# Talking through a minibinder against ribosomal protein bS16

The target is the small ribosomal subunit protein bS16 from Pseudomonadota.

Target sequence: MVVIRLTRAGAKAHPFYHIVATDSRSRRDGRYIERLGYYNPVARGAEVPLHIATERLNHWTSVGAQVSPTVQRLVKTAQKSA

Starting binder, 84 residues: HLSEEERERRLMEAVLPRLIREAKRLAIERGIPPERAEPIAILVLVQLEDFFEREAPKYPEPLTADEIFEIMLPPVEDVVEMFQ

In silico complex, binder last:
């Protein structure tokens, strides 16, 4: 089953996340099918904190991928920030 | 006869608002600006999802919402500290 979720990519002092389509069984090894964007919760200045490739997200959901609660919340945030 | 996935989802839904409320309370107490509330909430949810993936399966009996809330208080404090 494909899920859309965050994976941690940042250093200890800088939390940074990729938004990915991945197999739900591959959680522990972090392998991805496709990267759909990113989230930087501590973005400053001119840094853009959130990016979602909406067309790619829509593709995956159209073929039955489940969206994690965290990504669902981020999608709502992106609508506000647009 | 709920599936394991549905039981986890319902448990997360029961606990998450409590954790976010506590995180926001701590943030206010520490003088963190209110615009940080949403990033804090998102990171609390990340920590809770990680708990269900990595830690919850290690318990011999299913945890209650109250037990999960107590276990998650240190991770919530860690999230708030990222914004100090």
């Amino acid at each position: 089953m494909v899920v859309i979720r965050l994976t941690r990519a940042g250093a200890k002092a800088h939390p940074f996340y990729h938004i990915v389509a991945t197999d739900s069984r591959s959680r522990r090894d972090g392998r991805y099918i496709e990267r759909l964007g990113y989230y930087n919760p501590v973005a400053r200045g001119a840094e853009v904190p959130l990016h979602i490739a909406t067309e790619r997200l829509n593709h995956w959901t159209s073929v039955g991928a489940q969206v994690s609660p965290t990504v669902q919340r981020l999608v709502k945030t992106a609508q506000k920030s647009a | 006869h709920l599936s394991e996935e549905e039981r986890e989802r319902r448990l997360m839904e029961a606990v998450l608002p409590r954790l976010i409320r506590e995180a926001k309370r701590l943030a206010i107490e520490r003088g963190i600006p209110p615009e940080r509330a949403e990033p804090i909430a998102i990171l609390v949810l990340v920590q809770l999802e990680d708990f269900f993936e990595r830690e919850a399966p290690k318990y011999p009996e299913p945890l209650t919402a109250d037990e999960i809330f107590e276990i998650m208080l240190p991770p919530v404090e860690d999230v708030v500290e990222m914004f100090q």

Everything here is computed, not measured: the structures are models, and each change in binding is a structure prediction model's judgement of that variant's interface.

## 1. D78E

We begin on helix 3 of the binder, with Asp78, which has no steady contact with the target. The substitution is D78E, one acid for another with a slightly longer side chain.

It is predicted to be harmless, with no real change in binding, and the parent sequence stays as it is. Glu78 doesn't reach the target either. With the charge kept and no contact at stake, a flat result is what we might expect.

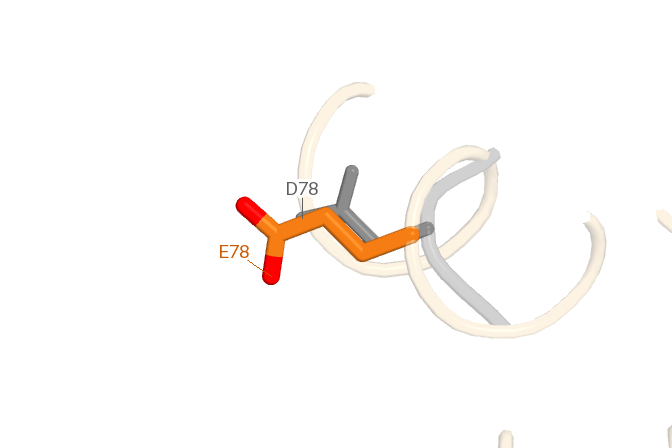
D78E in close-up, with the old side chain gray, the new one orange, and no target residue (blue in these views) close enough to be drawn. Throughout, dashed lines are the polar contacts of just the one model drawn; the description keeps to bonds found in a majority of the models.

## 2. I20Q + I42K + E53W

Now three substitutions at once. Ile20, on helix 1, only grazes the target's Arg73. Ile42, on helix 2, packs against the target's Tyr39, Arg73 and Leu74. Glu53, further along helix 2, lies lightly against Arg5 and Arg28.

This design is predicted to bind far worse, so the parent sequence is kept. The model finds no placement it trusts, which leaves no new contacts to read. One plausible contributor is I42K, which puts a positive charge where an oily side chain sat beside Arg73. The three changes can't be separated, though.

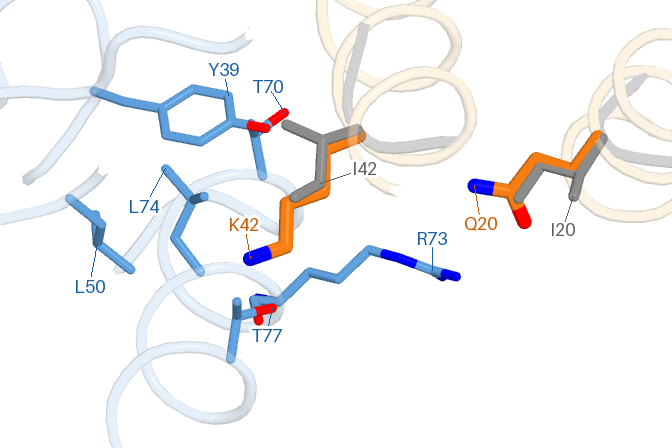
I20Q and I42K laid onto the earlier design's pose, with target residues Tyr39, Leu50, Thr70, Arg73, Leu74 and Thr77.

## 3. E49N

Glu49 sits on helix 2 and hydrogen-bonds to the target's Thr70, both to its side chain and to its backbone. E49N swaps the acid for a shorter, neutral amide.

The predicted loss is large, and the parent sequence stands. The binding pose is no longer confidently modelled, so we can't say which bonds survive. Asparagine can still hydrogen-bond, which suggests that polarity alone isn't enough here and that the negative charge or the length matters.

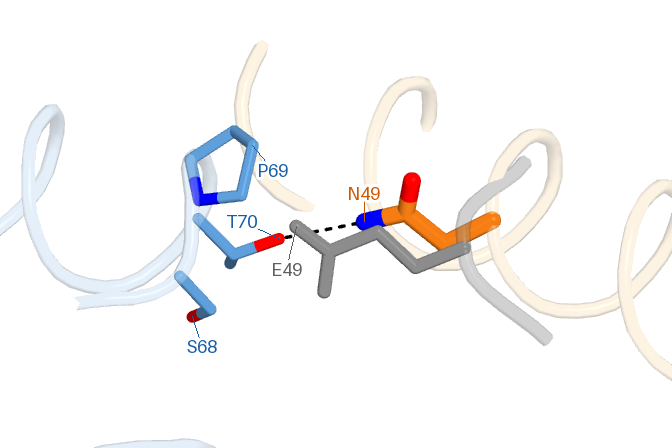
E49N in close-up, with target residues Ser68, Pro69 and Thr70.

## 4. P34E + E61R + M82E

Pro34, on helix 2, and Glu61, in a loop, have no steady contact with the target. Met82, on helix 3, packs on the target's Pro15.

Together these are predicted to be helpful, and this design becomes the parent sequence. Glu82 still packs on Pro15 and now forms a salt bridge with the target's Arg8. That pairing of opposite charges is a likely source of the gain, but Glu34 and Arg61, still without steady contacts, were never tested apart from it.

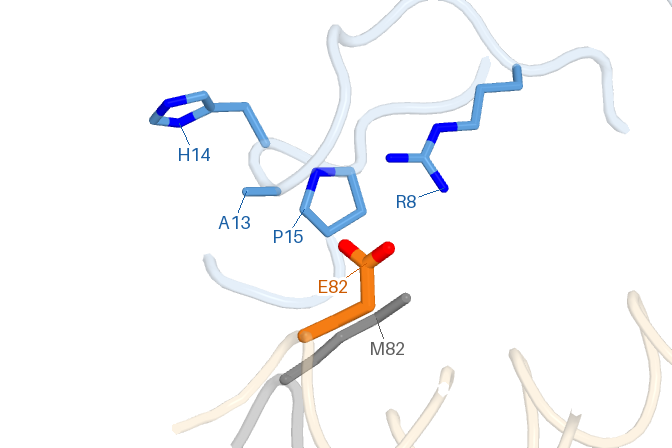
M82E in close-up, with target residues Arg8, Ala13, His14 and Pro15.

## 5. V46Q

Val46 lies in the middle of helix 2, packing on the target's Tyr17 and Thr70. V46Q replaces a small oily side chain with a longer polar one.

Predicted affinity is higher, and Gln46 joins the parent sequence. The new residue packs on the target's Leu6 and hydrogen-bonds to Thr70, while its backbone makes another hydrogen bond to Thr70. The likely reason is that glutamine can offer hydrogen bonds that valine's side chain cannot.

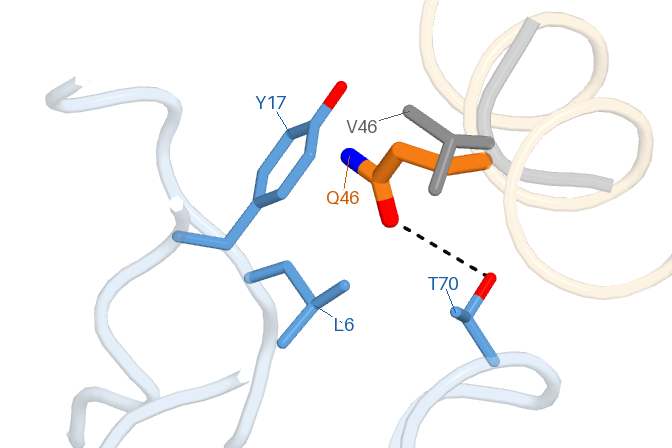
V46Q in close-up, with target residues Leu6, Tyr17 and Thr70.

## 6. R36K + Q46V + E49D + E53A

All four positions are on helix 2. Arg36 sits near the target's Arg44, a like charge. Gln46 has the contacts we have just seen. Glu49 bonds to Thr70 and also packs on Pro69, and Glu53 forms a salt bridge with Arg5.

The combination is predicted to be very damaging, and the parent sequence is unchanged. Val46 keeps only packing on Thr70, and Ala53 loses the salt bridge. Asp49, by contrast, keeps every contact Glu49 had. The lost polar contacts may explain the drop, but the design can't tell us which substitution is to blame.

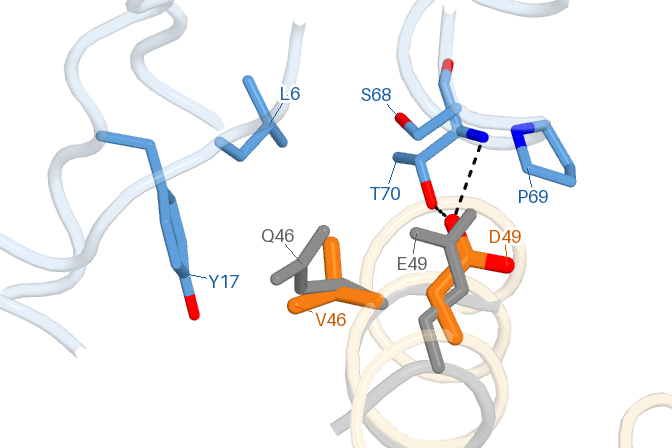
Q46V and E49D in close-up, with target residues Leu6, Tyr17, Ser68, Pro69 and Thr70.

## 7. R21E

Back to helix 1, where Arg21 has no steady contact with the target. R21E reverses its charge.

The substitution is predicted to be tolerated, with binding about level, and the parent sequence keeps Arg21. Glu21 makes no steady contact either. Even a full charge reversal seems to matter little this far from the target.

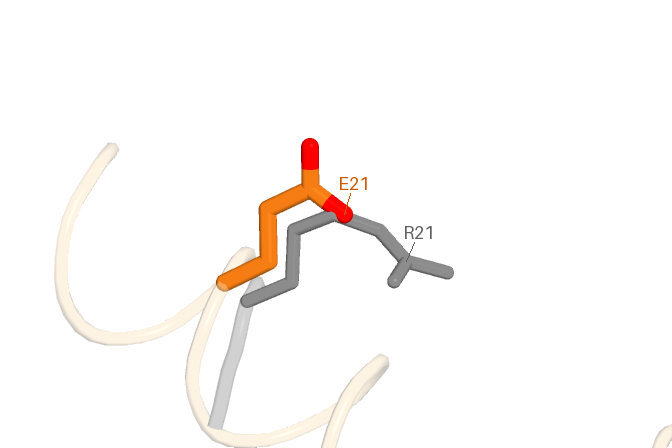
R21E in close-up, with no target residue close enough to be drawn.

## 8. E13K

Glu13 is also on helix 1 and also lacks a steady contact. E13K is another reversal, this time from negative to positive.

Predicted binding hardly moves, and the parent sequence carries on with Glu13. Lys13 finds no steady partner on the target, so the simplest reading is again that the position lies outside the interface.

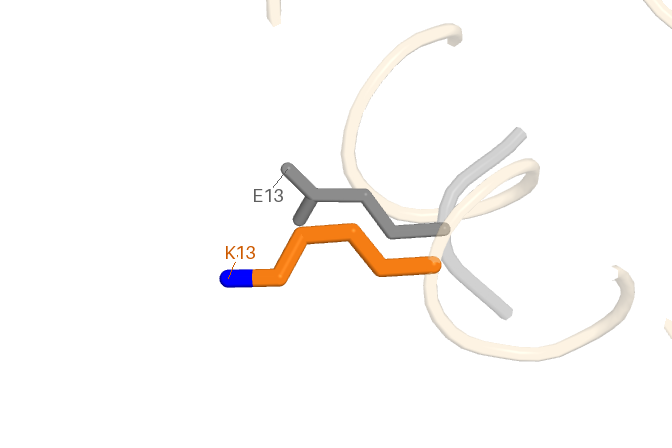
E13K in close-up, with no target residue close enough to be drawn.

## 9. P39W

The binder's Pro39, on helix 2, packs on the target's Pro41. P39W puts the largest natural side chain in its place.

This one is predicted to bind far worse, and the parent sequence keeps its proline. Trp39 does gain packing, on the target's Tyr39, Leu74 and Thr77. But the contact with Pro41 goes, Ile42 no longer packs on Tyr39, and Phe83 no longer packs on Val42. The added bulk probably disturbs its neighbours more than its own contacts repay.

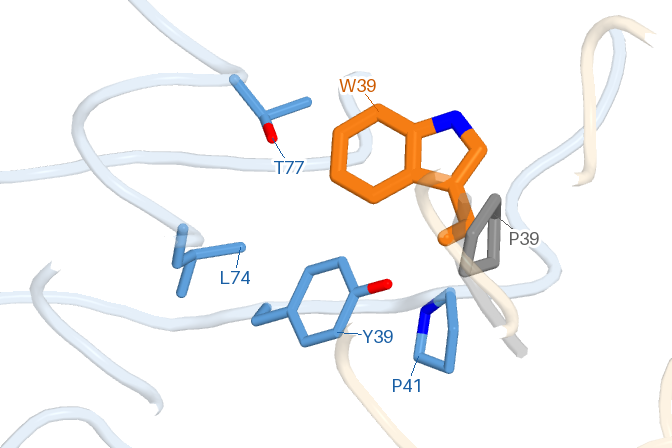
P39W in close-up, with target residues Tyr39, Pro41, Leu74 and Thr77.

## 10. E49L

We return to Glu49, with its packing on Pro69 and its hydrogen bonds to Thr70. E49L offers a side chain of similar size that is purely oily.

The result is a large predicted loss, and Glu49 stays in the parent sequence. No trustworthy pose emerges. Leucine can pack but can't hydrogen-bond through its side chain, so packing alone appears not to satisfy this spot.

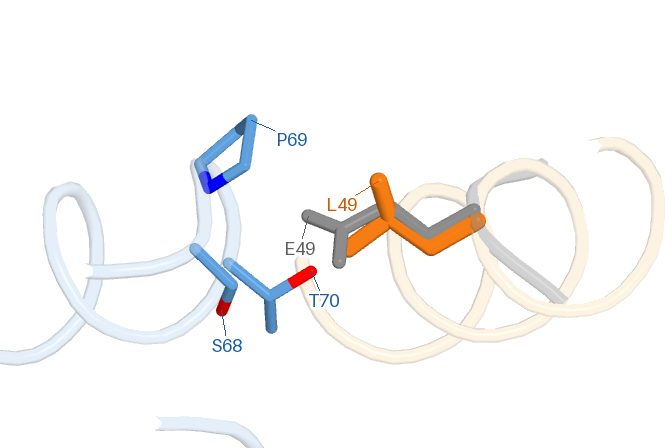
E49L laid onto the earlier design's pose, with target residues Ser68, Pro69 and Thr70.

## 11. R36L

Arg36 sits close to the target's Arg44, two positive charges near each other. R36L removes the binder's charge.

Does relieving that clash help? It is predicted to be neither helpful nor harmful, and the parent sequence retains Arg36. Leu36 only brushes Pro41. The like-charge pair seems to cost little, perhaps because such side chains can turn away from each other.

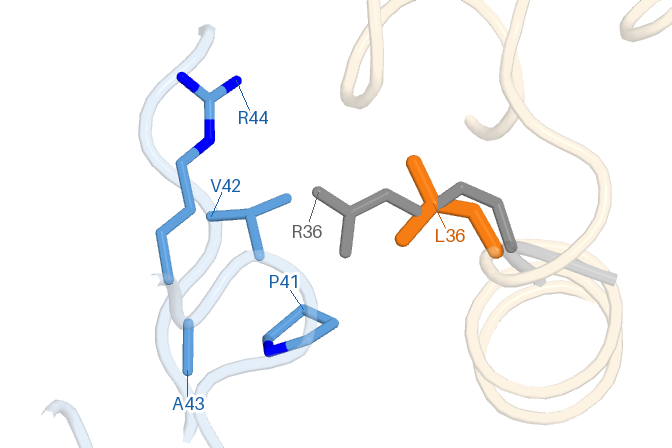
R36L in close-up, with target residues Pro41, Val42, Ala43 and Arg44.

## 12. R21E + E49D + D50N + D78E

Of these four, only Glu49 touches the target, through Pro69 and Thr70. Arg21, Asp50 and Asp78 have no steady contact.

The set is predicted to be advantageous, and all four substitutions enter the parent sequence. Asp49 keeps the packing on Pro69 and both hydrogen bonds to Thr70, and Met12 now packs on Pro69 too. Glu38 loses a hydrogen bond to Thr77. R21E and D78E each made no difference alone, which turns attention to E49D and D50N, but neither was tested by itself and the contacts don't settle it.

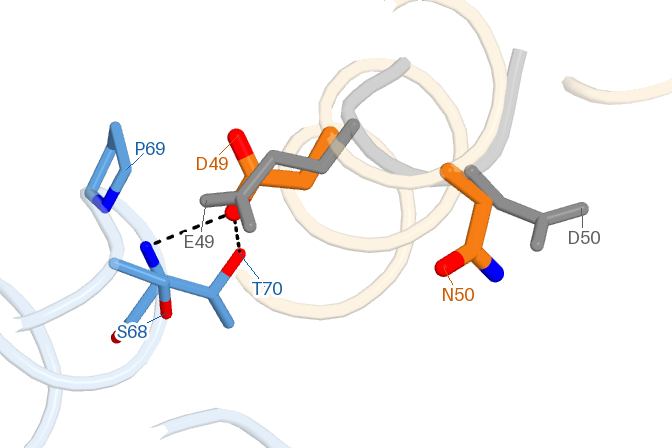
E49D and D50N in close-up, with target residues Ser68, Pro69 and Thr70.

## 13. R36N + I42P + R54D

Arg36 is still near Arg44, and Ile42 still packs on Tyr39, Arg73 and Leu74. Arg54, on helix 2, forms a salt bridge with the target's Asp29, though it also sits near Arg5.

Predicted affinity is far lower, so the parent sequence holds. The model can't place this variant with confidence. Proline tends to break helices, and I42P puts one within helix 2, while R54D sets a negative charge facing Asp29. Either could do the harm.

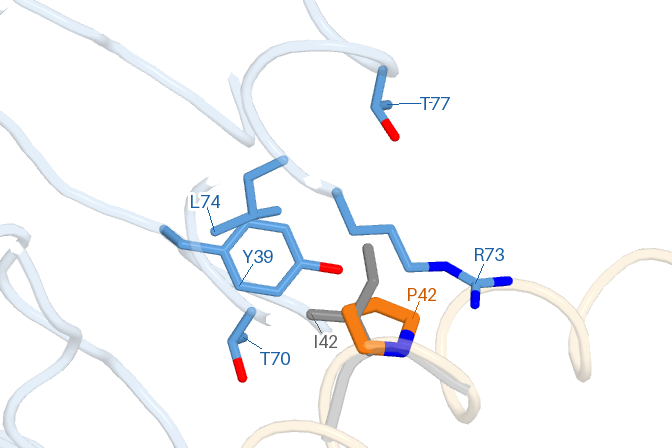
I42P laid onto the earlier design's pose, with target residues Tyr39, Thr70, Arg73, Leu74 and Thr77.

## 14. R36K + I42E + L45E + Q46D

Four more on helix 2. Arg36 and Ile42 are as before. Leu45 packs on Pro69, Thr70 and Arg73, and Gln46 bonds to Thr70 and to the backbone of Leu6.

The group is predicted to be severely harmful, and nothing carries forward. Again there is no reliable pose. I42E and L45E bury two acids where oily side chains had packed; Arg73 is nearby, but its positive charge evidently doesn't rescue the design.

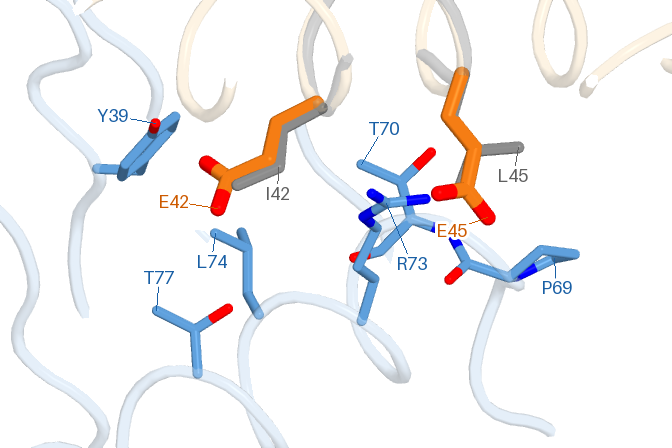
I42E and L45E laid onto the earlier design's pose, with target residues Tyr39, Pro69, Thr70, Arg73, Leu74 and Thr77.

## 15. A41W

Ala41, on helix 2, just grazes the target's Arg73. A41W asks whether there is room for something much bigger.

The model's answer is a large predicted loss, and the parent sequence keeps alanine. Trp41 makes no steady contact, and Leu45 gives up its packing on Arg73, although Glu82 picks up Ala13. Tryptophan is probably too bulky for this position.

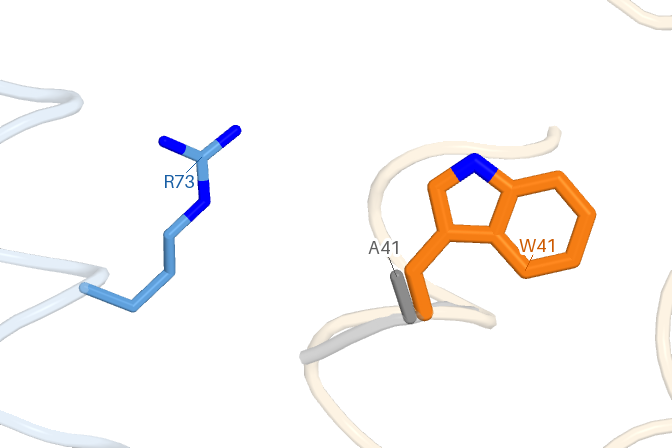
A41W in close-up, with target residue Arg73.

## 16. E53A

Glu53 forms a salt bridge with the target's Arg5. E53A removes it, this time with no other change.

Binding is predicted to be about the same, and Glu53 remains in the parent sequence. Ala53 only skims Arg5. The salt bridge therefore seems to add little, perhaps because both charges are otherwise comfortable in water.

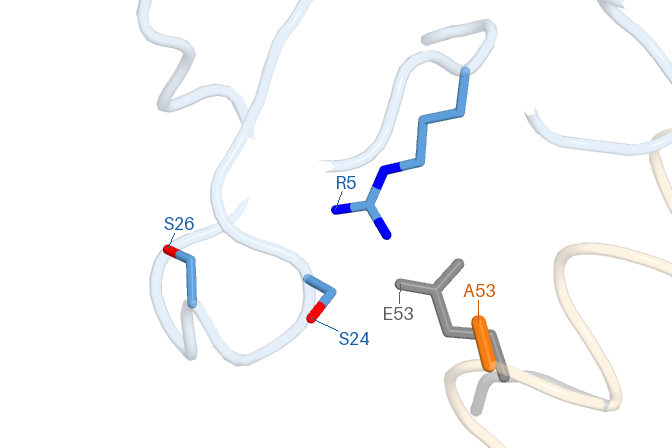
E53A in close-up, with target residues Arg5, Ser24 and Ser26.

## 17. I42F + E53K + R54K

Ile42 packs on Tyr39, Arg73 and Leu74, Glu53 pairs with Arg5, and Arg54 pairs with Asp29.

This trio is predicted to bind much worse, and the parent sequence survives intact. No confident pose means no new contacts to discuss. Phenylalanine is oily but larger than isoleucine, and E53K sets a positive charge near Arg5. Both are suspects, and neither is isolated.

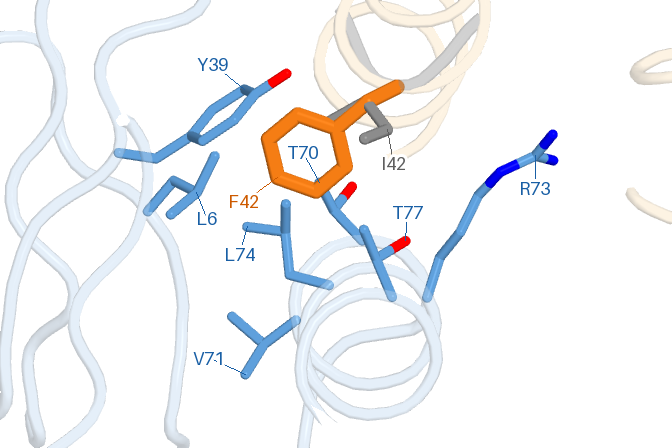
I42F laid onto the earlier design's pose, with target residues Leu6, Tyr39, Thr70, Val71, Arg73, Leu74 and Thr77.

## 18. L43I

Leu43, on helix 2, packs on the target's Tyr17 and Pro41. L43I keeps the same atoms and only moves the branch point.

It is predicted to bind worse, a plain loss, and the parent sequence keeps leucine. Ile43 packs on Tyr17 and Pro41 and adds Tyr39. Elsewhere, though, Gln46 loses its backbone hydrogen bond to Thr70, and Asp49 loses its packing on Pro69 and its bond to Thr70's backbone. The shape of the side chain seems to matter here, not just its oiliness.

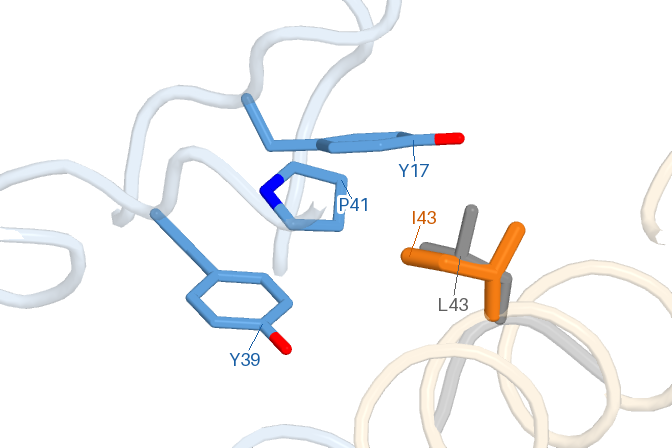
L43I in close-up, with target residues Tyr17, Tyr39 and Pro41.

## 19. E38D + L43Q + D49E + R54L

All four are on helix 2. Glu38 forms a salt bridge with Arg73, Leu43 packs on Tyr17 and Pro41, Asp49 holds Pro69 and Thr70, and Arg54 pairs with Asp29.

Together they bring a large predicted loss, and the parent sequence is unchanged. Asp38, one carbon shorter, loses Arg73, and Leu54 can't pair with Asp29. Gln43 gains a hydrogen bond to Tyr17, and Glu49 keeps all of Asp49's contacts. The two lost salt bridges may matter, but the blame stays shared.

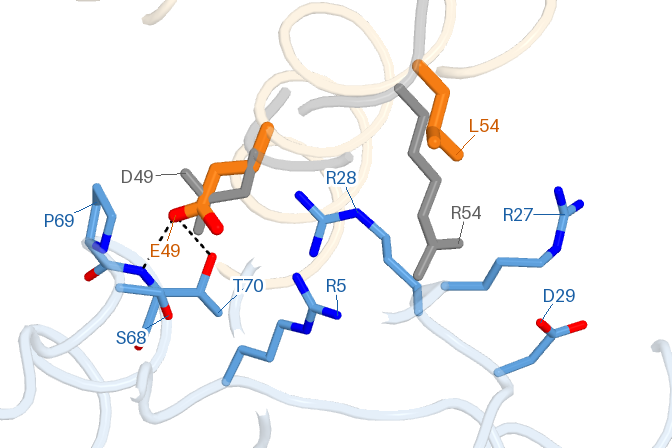
D49E and R54L in close-up, with target residues Arg5, Arg27, Arg28, Asp29, Ser68, Pro69 and Thr70.

## The best design, and what this target wants

The overall best is the design from trial 12, predicted to bind far better than the start.

Final sequence: HLSEEERERRLMEAVLPRLIEEAKRLAIERGIPEERAEPIAILVLQQLDNFFEREAPKYPRPLTADEIFEIMLPPVEEVVEEFQ

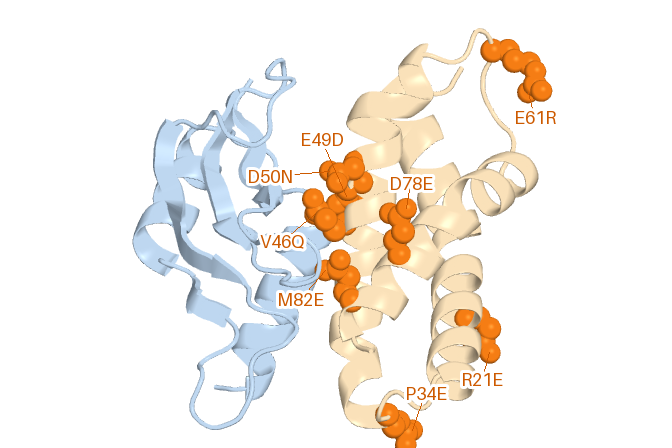
The whole final complex, target pale blue and binder pale orange, with the side chains that differ from the start as orange spheres.

In these predictions, helix 2 carries most of the interface. Position 49 favors an acid that reaches Thr70: asparagine and leucine each fail alone, while aspartate sits in the best design. Position 46 favors glutamine over valine. Position 43 favors leucine, even over isoleucine.

Position 42 probably wants isoleucine against Tyr39, Arg73 and Leu74. Lysine, proline, glutamate and phenylalanine all appear in failed designs, but always with other changes. Leu45 likely needs to stay oily, on similarly shared evidence. Positions 39 and 41 should stay small, since tryptophan is predicted to be damaging at both.

On helix 3, a glutamate at 82 looks useful beside Arg8, though it arrived with two other changes. Glu38 and Arg54 have matching charges on the target and are reasonable to keep, but neither was tested alone.

Not every contact counts equally. Arg36 can become leucine and Glu53 can become alanine at little predicted cost, and positions 13, 21 and 78 tolerate changes away from the target. What the predictions favor, then, is an oily stripe with well-placed polar groups around Thr70, without bulky aromatics forced into its tight spots or charges set into its oily ones.